Biochemist: The target is an acyl carrier protein from Bacteroidota, and the site is a largely helical patch where isoleucines lie among aspartates and a lysine. How does a nanobody cover the greasy side chains while keeping the charged ones satisfied?

The target sequence is: MDKDILYIFLIKQAGVTIEELSDEALLEDDLGISGDDAFELIVAFGKEFNVDVSNFMVADYFSGEGDFILSAIINFFIGRKEKKRLELRIKHLEKAMIAGRLDEQVINS

The starting nanobody is: QVQLVESGGGLVQAGGSLRLSCAASGSTSNIQYMGWYRQAPGKQRELVAAILGDGSTTYADSVKGRFTLSRDNAKNTVYLQMNSLKPEDTAVYYCNVVGNGDYWGQGTQVTVSS

Structure prediction before any mutation:
Amino acid sequence: MDKDILYIFLIKQAGVTIEELSDEALLEDDLGISGDDAFELIVAFGKEFNVDVSNFMVADYFSGEGDFILSAIINFFIGRKEKKRLELRIKHLEKAMIAGRLDEQVINS
Amino acid sequence: QVQLVESGGGLVQAGGSLRLSCAASGSTSNIQYMGWYRQAPGKQRELVAAILGDGSTTYADSVKGRFTLSRDNAKNTVYLQMNSLKPEDTAVYYCNVVGNGDYWGQGTQVTVSS
């Protein structure tokens, strides 16, 4: 089952424990993944499982680290303002592995 | 803080069997998984088999039905029983244990001759 290899990846990449992992676990709120760690995890996820992450907007799903001027500039240029932060769960990564891409359409399917 | 002792590799004819072992010692109370990876020359390292902290096991498709992973709970030791070996199984096999850190064995050569 691809679920076990995703769990091994998360343990290695993010330092989480097996007890923290479930289909419904939120990557940020439950696993503590945010900022640069979230960006690195999404890039590594795409590489590890051959998933196209080019259309995944990390800033829509994860809080930034502190006062990063570049992150603020990017948010300004992409027009994201004052909207509710979207949720990314382990089950969404499972869907992305099946679909071969990670984007809002896959997450909401 | 985790020491790994690997054994069991070597040369075997196709169709034969080998049993690899990996004993973990030291700070072993928080092991998240134990298992085996392999790397053939010119290829990427790949997962062969692992047992997670909850007892679940996973196998690469290429070894299912031929390889069996087991754990001796008292010794923090995993065993990889490799049956019906093929030349394609030729690789360096690495024990991997993840707990408070990510620990790798030195690797053991498995060579399967035709």
């Amino acid at each position: 089952m691809d679920k076990d290899i995703l769990y091994i990846f998360l343990i290695k990449q993010a330092g989480v424990t097996i007890e923290e992992l479930s289909d419904e676990a939120l990557l940020e709120d439950d696993l503590g993944i945010s900022g640069d760690d979230a960006f690195e995890l999404i890039v590594a996820f795409g590489k590890e499982f051959n998933v196209d992450v080019s259309n995944f907007m990390v800033a829509d799903y994860f809080s930034g680290e502190g006062d990063f001027i570049l992150s603020a500039i990017i948010n300004f240029f992409i027009g994201r303002k004052e909207k509710k932060r979207l949720e990314l769960r382990i089950k969404h990564l499972e869907k992305a592995m099946i679909a071969g891409r990670l984007d809002e359409q896959v997450i909401n399917s | 803080q985790v020491q790994l002792v690997e054994s069991g590799g070597g040369l075997v004819q196709a169709g034969g069997s080998l049993r690899l072992s990996c004993a973990a010692s030291g700070s072993t109370s928080n092991i998240q998984y134990m298992g085996w990876y392999r790397q053939a020359p010119g290829k990427q390292r790949e997962l062969v088999a692992a047992i997670l902290g909850d007892g679940s096991t996973t196998y690469a498709d290429s070894v299912k039905g031929r390889f069996t992973l087991s754990r001796d709970n008292a010794k923090n030791t995993v065993y990889l029983q490799m049956n019906s070996l093929k030349p394609e199984d030729t690789a360096v096999y690495y024990c991997n244990v993840v707990g408070n850190g990510d620990y790798w064995g030195q690797g053991t050569q498995v060579t399967v001759s035709s």

Structural biologist: Nothing here is measured in a lab: the structures are computed, and each effect is judged from the predicted interface. Numbering runs sequentially along each chain, without an antibody scheme.

In the binder's CDR1, Gln32 lies against target Ile11 and Thr17 and hydrogen-bonds to the backbone of Ile18, while Tyr33 covers target Ile8 and Lys12 and hydrogen-bonds to that lysine. In CDR2, Leu52 spans target Ile8 and Ile18, Asp54 meets target Ile18, and Thr58 rests against target Asp4. CDR3 gathers around target Lys12, with a hydrogen bond from Asn96, packing from Val98 and a salt bridge from Asp102.

Biochemist: With that design as the running best, would L52N disrupt binding?

Structural biologist: Yes, predicted binding is badly disrupted. Leu52 bridges target Ile8 and Ile18, and with asparagine the nanobody has no reliable placement. A polar amide is probably a poor partner for two hydrocarbon side chains.

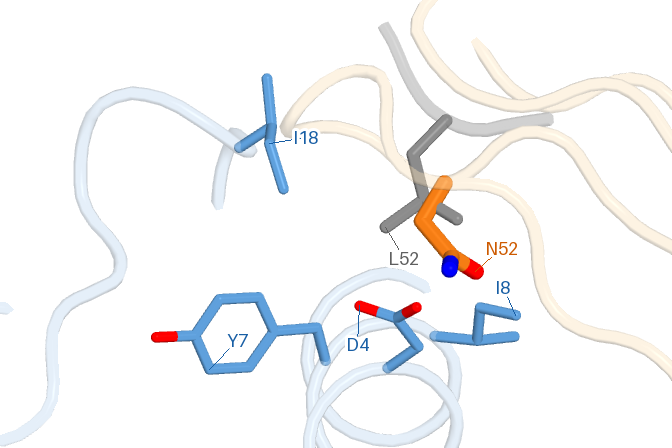
L52N laid onto the earlier design's pose, with the old side chain gray, the new one orange, and target Asp4, Tyr7, Ile8 and Ile18 blue. Each close-up shows one of several predicted models, with close polar atoms joined by dashes; the text goes by what most predictions agree on, which may be fewer bonds.

Biochemist: Does the T58H mutant bind more tightly or more loosely than the running best?

Structural biologist: More loosely, by the prediction. Thr58 sits against target Asp4, and the larger histidine ring may not fit there, though the mutant's pose is too uncertain to show it.

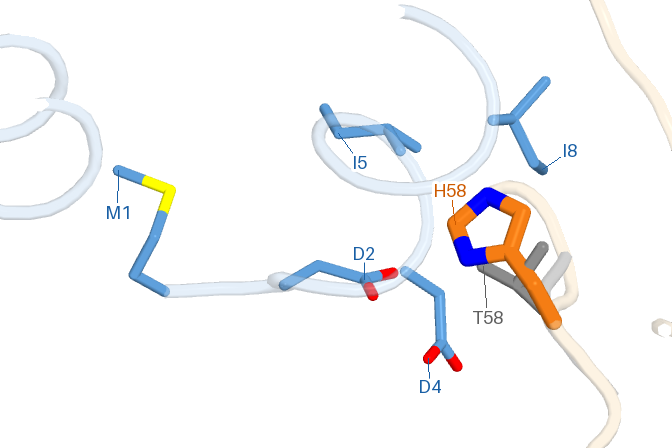
T58H with target Met1, Asp2, Asp4, Ile5 and Ile8.

Biochemist: Does L52V/G53N help or hurt?

Structural biologist: It is predicted to hurt a great deal. Leu52 reaches target Ile8 and Ile18, and its neighbour Gly53 grazes the latter, but the mutant finds no convincing pose. Valine may be too short or asparagine too bulky, and the two effects cannot be separated.

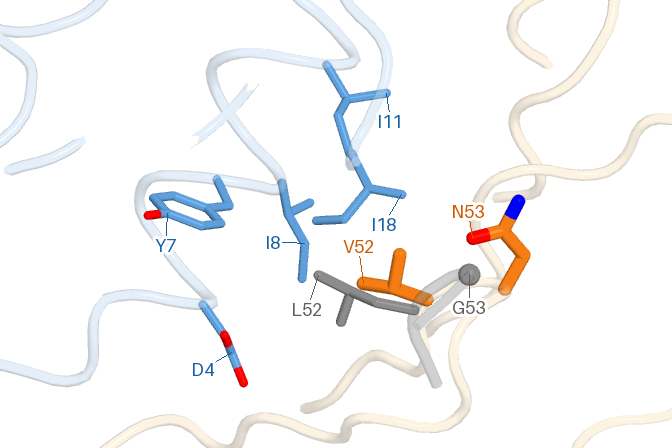
L52V/G53N with target Asp4, Tyr7, Ile8, Ile11 and Ile18.

Biochemist: Does T58K/D102W undermine what the running best does well?

Structural biologist: Yes, it severely undermines predicted binding. A long cation replaces the threonine against target Asp4, and tryptophan cannot keep the salt bridge to target Lys12. Lysine near an aspartate sounds attractive, but no dependable pose emerges to support that pairing.

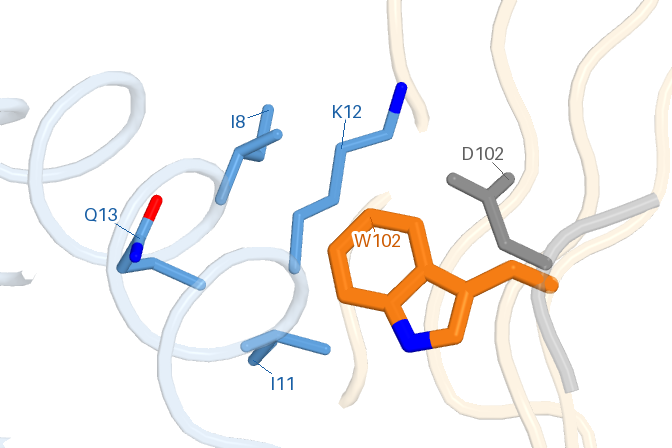
D102W laid onto the earlier design's pose, with target Ile8, Ile11, Lys12 and Gln13.

Biochemist: Would S56Y disrupt binding?

Structural biologist: Yes, the modelled loss is large. Ser56 in CDR2 only brushes target Asp4, so lost contact hardly explains it. The mutant cannot be placed with confidence, and perhaps the loop has no room for a ring.

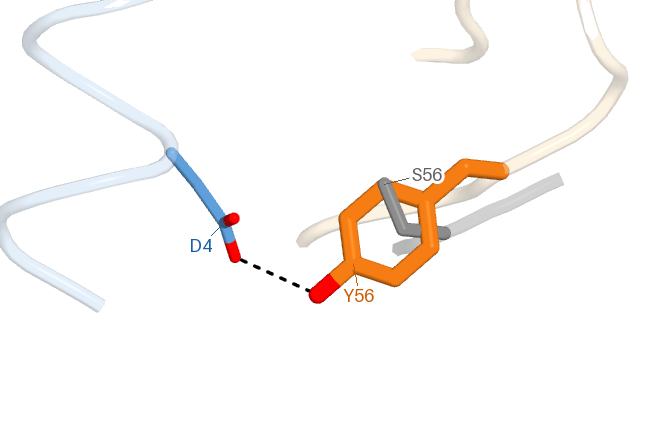
S56Y with target Asp4.

Biochemist: Is Y33W/D102L a tighter or a looser binder than the running best?

Structural biologist: It is expected to be looser. Both the Tyr33 hydroxyl and the Asp102 carboxylate engage target Lys12, and this mutant removes them together. Its pose is unresolved, but poorer polar support for the lysine is a plausible cause.

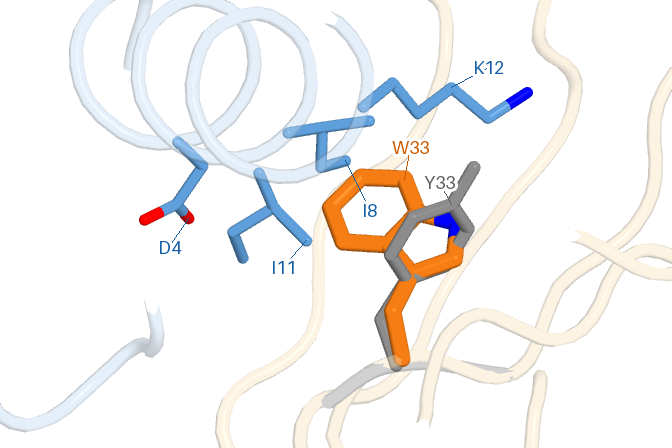
Y33W laid onto the earlier design's pose, with target Asp4, Ile8, Ile11 and Lys12.

Biochemist: Does Q32L/D102Y help or hurt?

Structural biologist: It hurts predicted binding sharply, leaving no trustworthy pose. Leucine might suit target Ile11, but its side chain cannot hydrogen-bond to the target's Ile18 backbone as glutamine can. Tyrosine also gives up the charge facing target Lys12, so either mutation could be responsible.

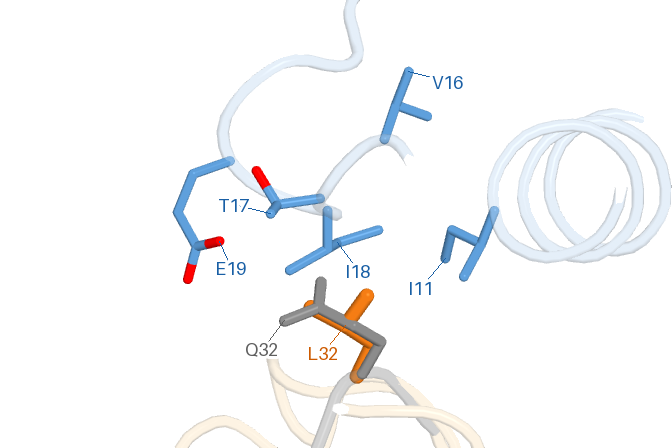
Q32L laid onto the earlier design's pose, with target Ile11, Val16, Thr17, Ile18 and Glu19.

Biochemist: Does N96T undermine the running best?

Structural biologist: Yes, heavily, in the prediction. Asn96 hydrogen-bonds to target Lys12, and with threonine the complex is no longer well defined. Threonine is polar too, but its shorter, branched side chain probably cannot put an oxygen in the same place.

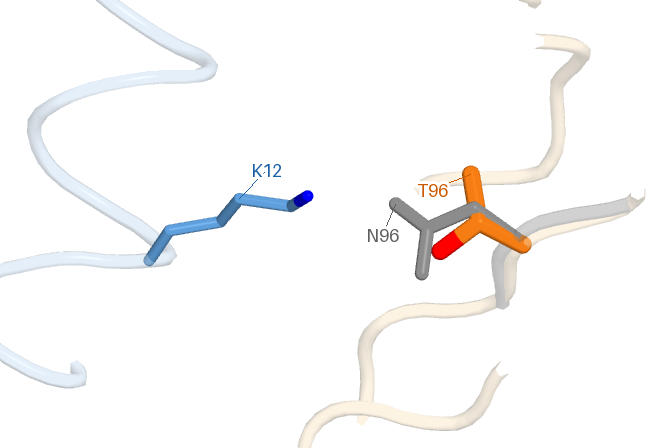
N96T laid onto the earlier design's pose, with target Lys12.

Biochemist: Does T58H/D102Y bind more tightly or more loosely?

Structural biologist: Far more loosely, as computed, and without a settled pose. It alters the contact with target Asp4 and removes the salt bridge to target Lys12. T58H alone costs less, which suggests that D102Y adds damage of its own.

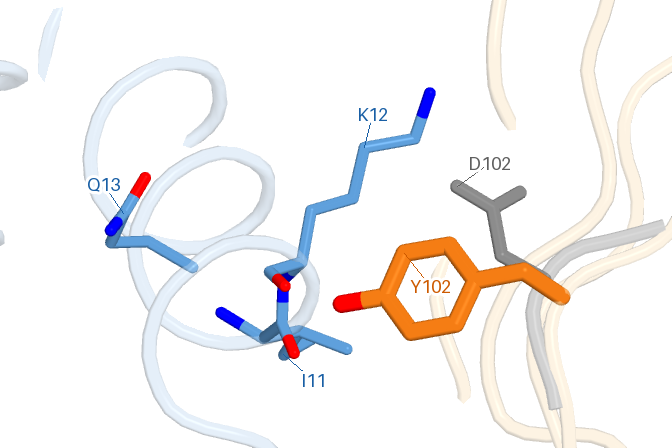
D102Y laid onto the earlier design's pose, with target Ile11, Lys12 and Gln13.

Biochemist: Would D54N disrupt binding?

Structural biologist: No, it greatly enhances predicted binding, and this mutant becomes the running best. Asn54 lies against target Ile18 just as aspartate does, so that contact does not explain the gain. A neutral amide is probably cheaper to bury against hydrocarbon, and it may avoid repulsion from this acidic target.

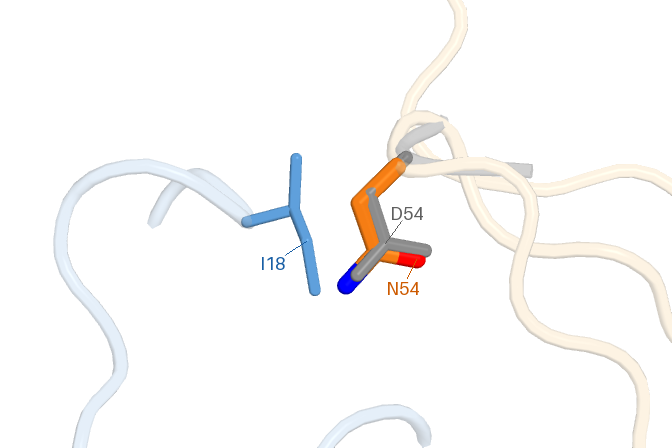
D54N with target Ile18.

Biochemist: With Asn54 carried forward, does Y33N/D102N help or hurt?

Structural biologist: It is predicted to hurt badly. In the running best, Tyr33 touches target Ile8, Ile11 and Lys12, and Asp102 pairs with that lysine. The mutant has no credible pose, plausibly because it sheds both nonpolar surface and a useful charge.

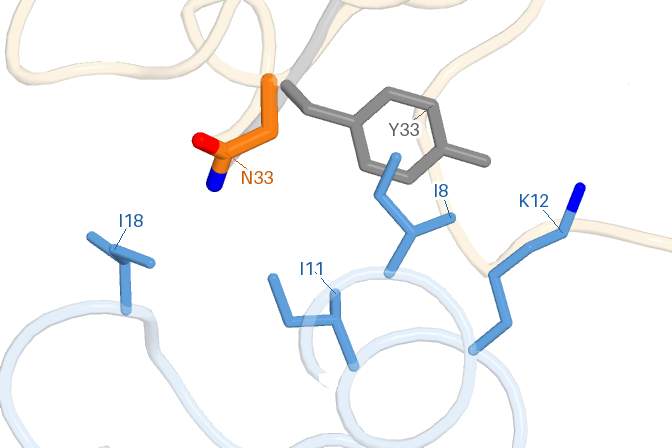
Y33N laid onto the earlier design's pose, with target Ile8, Ile11, Lys12 and Ile18.

Biochemist: Does T57Y undermine what the running best does well?

Structural biologist: Yes, modelled binding weakens. Threonine and tyrosine at this CDR2 position both merely skim target Asp4, so the contacts offer no explanation.

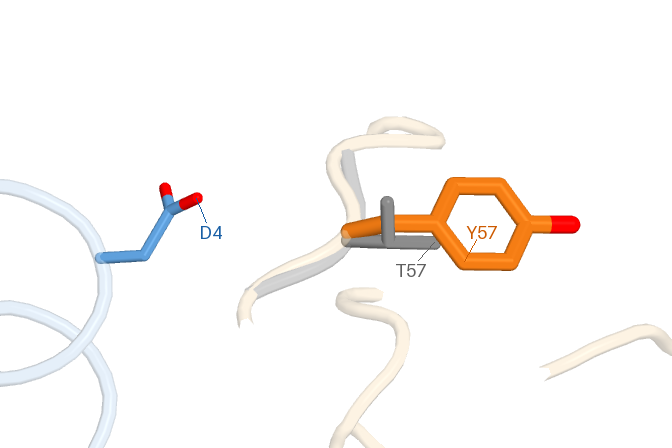
T57Y with target Asp4.

Biochemist: Would Y33F disrupt binding?

Structural biologist: Yes, it is predicted to weaken it. Phenylalanine keeps the contact with target Ile8 but loses those with Ile11 and Lys12, including the hydrogen bond. Elsewhere, a hydrogen bond that the running best makes from Thr58 to target Asp2 also disappears. The hydroxyl may help seat a large ring here, so that removing it shifts the wider interface.

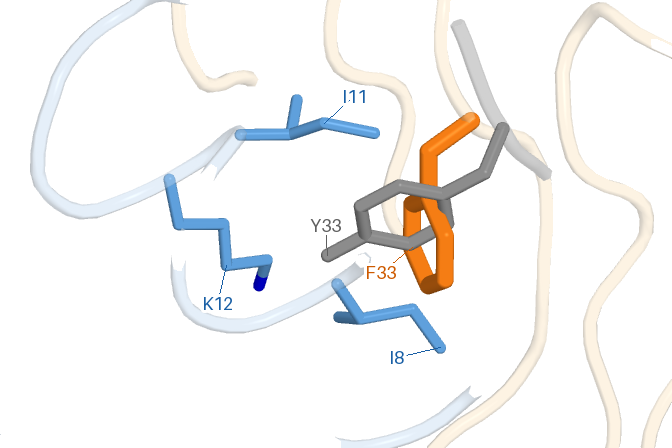
Y33F with target Ile8, Ile11 and Lys12.

Biochemist: Does Y33V/G53A bind more tightly or more loosely than the running best?

Structural biologist: Much more tightly, by the prediction, so both mutations join Asn54 in the running best. Val33 keeps contact with target Ile8 and Ile11 while giving up Lys12, and binder Asp102 now packs against that lysine as well as pairing with its charge. Ala53, like glycine, scarcely reaches target Ile18.

A compact branched side chain may cover the isoleucines while leaving the lysine to CDR3, and alanine may steady CDR2. Neither mutation can take the credit alone, but the tyrosine's hydrogen bond is evidently dispensable in this combination.

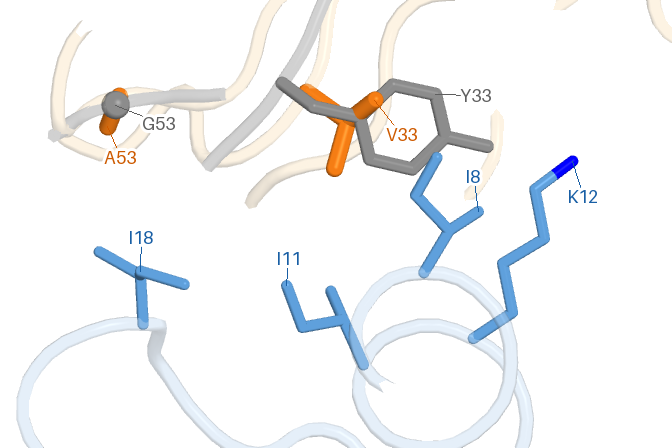
Y33V/G53A with target Ile8, Ile11, Lys12 and Ile18.

Biochemist: Does V33A/N96A help or hurt?

Structural biologist: It hurts computed binding severely, and no clear pose remains. Trimming Val33 takes away surface that meets target Ile8 and Ile11, while trimming Asn96 removes a hydrogen-bond partner of target Lys12. Either loss, or both, could account for it.

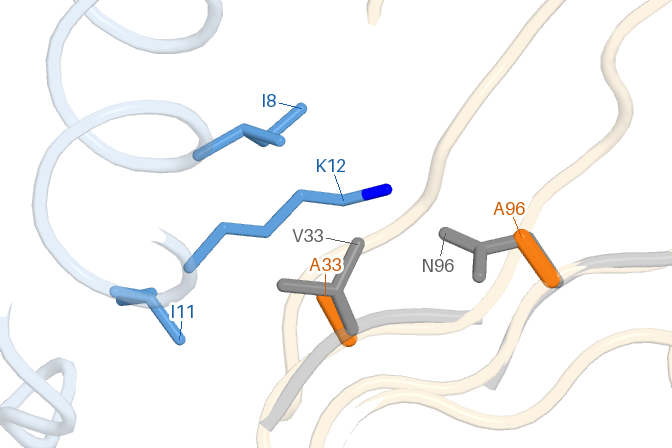
V33A/N96A laid onto the earlier design's pose, with target Ile8, Ile11 and Lys12.

Biochemist: Does T57V/D102S undermine the running best?

Structural biologist: Yes, predicted binding falls a long way. Val57, like threonine, has only a glancing contact with target Asp4. Ser102, however, hardly reaches target Lys12, where aspartate provides both packing and a salt bridge. That loss is the likelier cause, although T57V may contribute, since T57Y is costly without any change in its contacts.

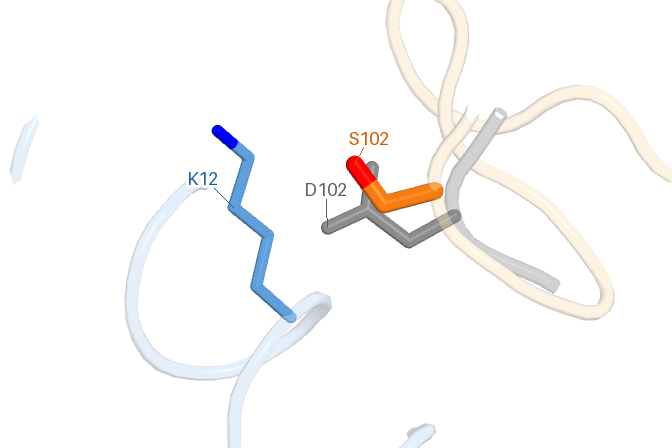
D102S with target Lys12.

Biochemist: Would N54R/N96H disrupt binding?

Structural biologist: Yes, the predicted disruption is severe. Arginine puts a long, charged side chain where Asn54 meets target Ile18, and histidine replaces the amide that hydrogen-bonds to target Lys12. Both could fit poorly, but the pose is too doubtful to say which matters more.

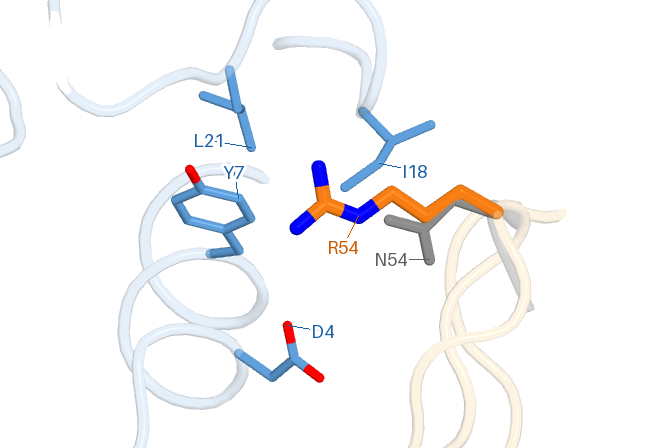
N54R with target Asp4, Tyr7, Ile18 and Leu21.

Biochemist: Which design is best overall?

Structural biologist: It is Y33V/G53A/D54N, which has a confidently modelled interface and is predicted to bind far better than the start.

Its sequence is: QVQLVESGGGLVQAGGSLRLSCAASGSTSNIQVMGWYRQAPGKQRELVAAILANGSTTYADSVKGRFTLSRDNAKNTVYLQMNSLKPEDTAVYYCNVVGNGDYWGQGTQVTVSS

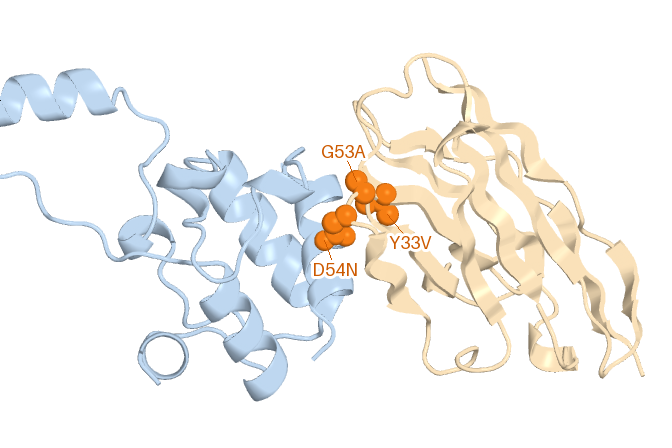
The whole final complex, with the target pale blue, the binder pale orange and the side chains of Y33V/G53A/D54N as orange spheres.

Biochemist: What does this target want from a binder, then?

Structural biologist: The predictions favor uncharged cover for target Ile8, Ile11 and Ile18. On the binder that means leucine at 52, valine at 33 together with alanine at 53, and asparagine in preference to aspartate at 54. Binder Gln32 borders this patch, combining packing with a hydrogen bond to the target backbone.

Around target Lys12 they favor oxygen partners: the binder's Asp102 carboxylate, the Asn96 amide and, in the final model, framework Tyr37, with Val98 packed alongside. Every mutant lacking Asp102 fares worse, although each also carries a second mutation. At the acidic edge they favor small hydroxyl side chains, with binder Ser56 hydrogen-bonding to target Asp4 and binder Thr58 to target Asp2.

They argue against a polar amide at binder position 52, rings at 56 to 58, a shorter side chain at 96 and loss of the charge at 102. The preference on charge is local: keep the carboxylate that meets the lysine, and neutralize the one that lies against an isoleucine.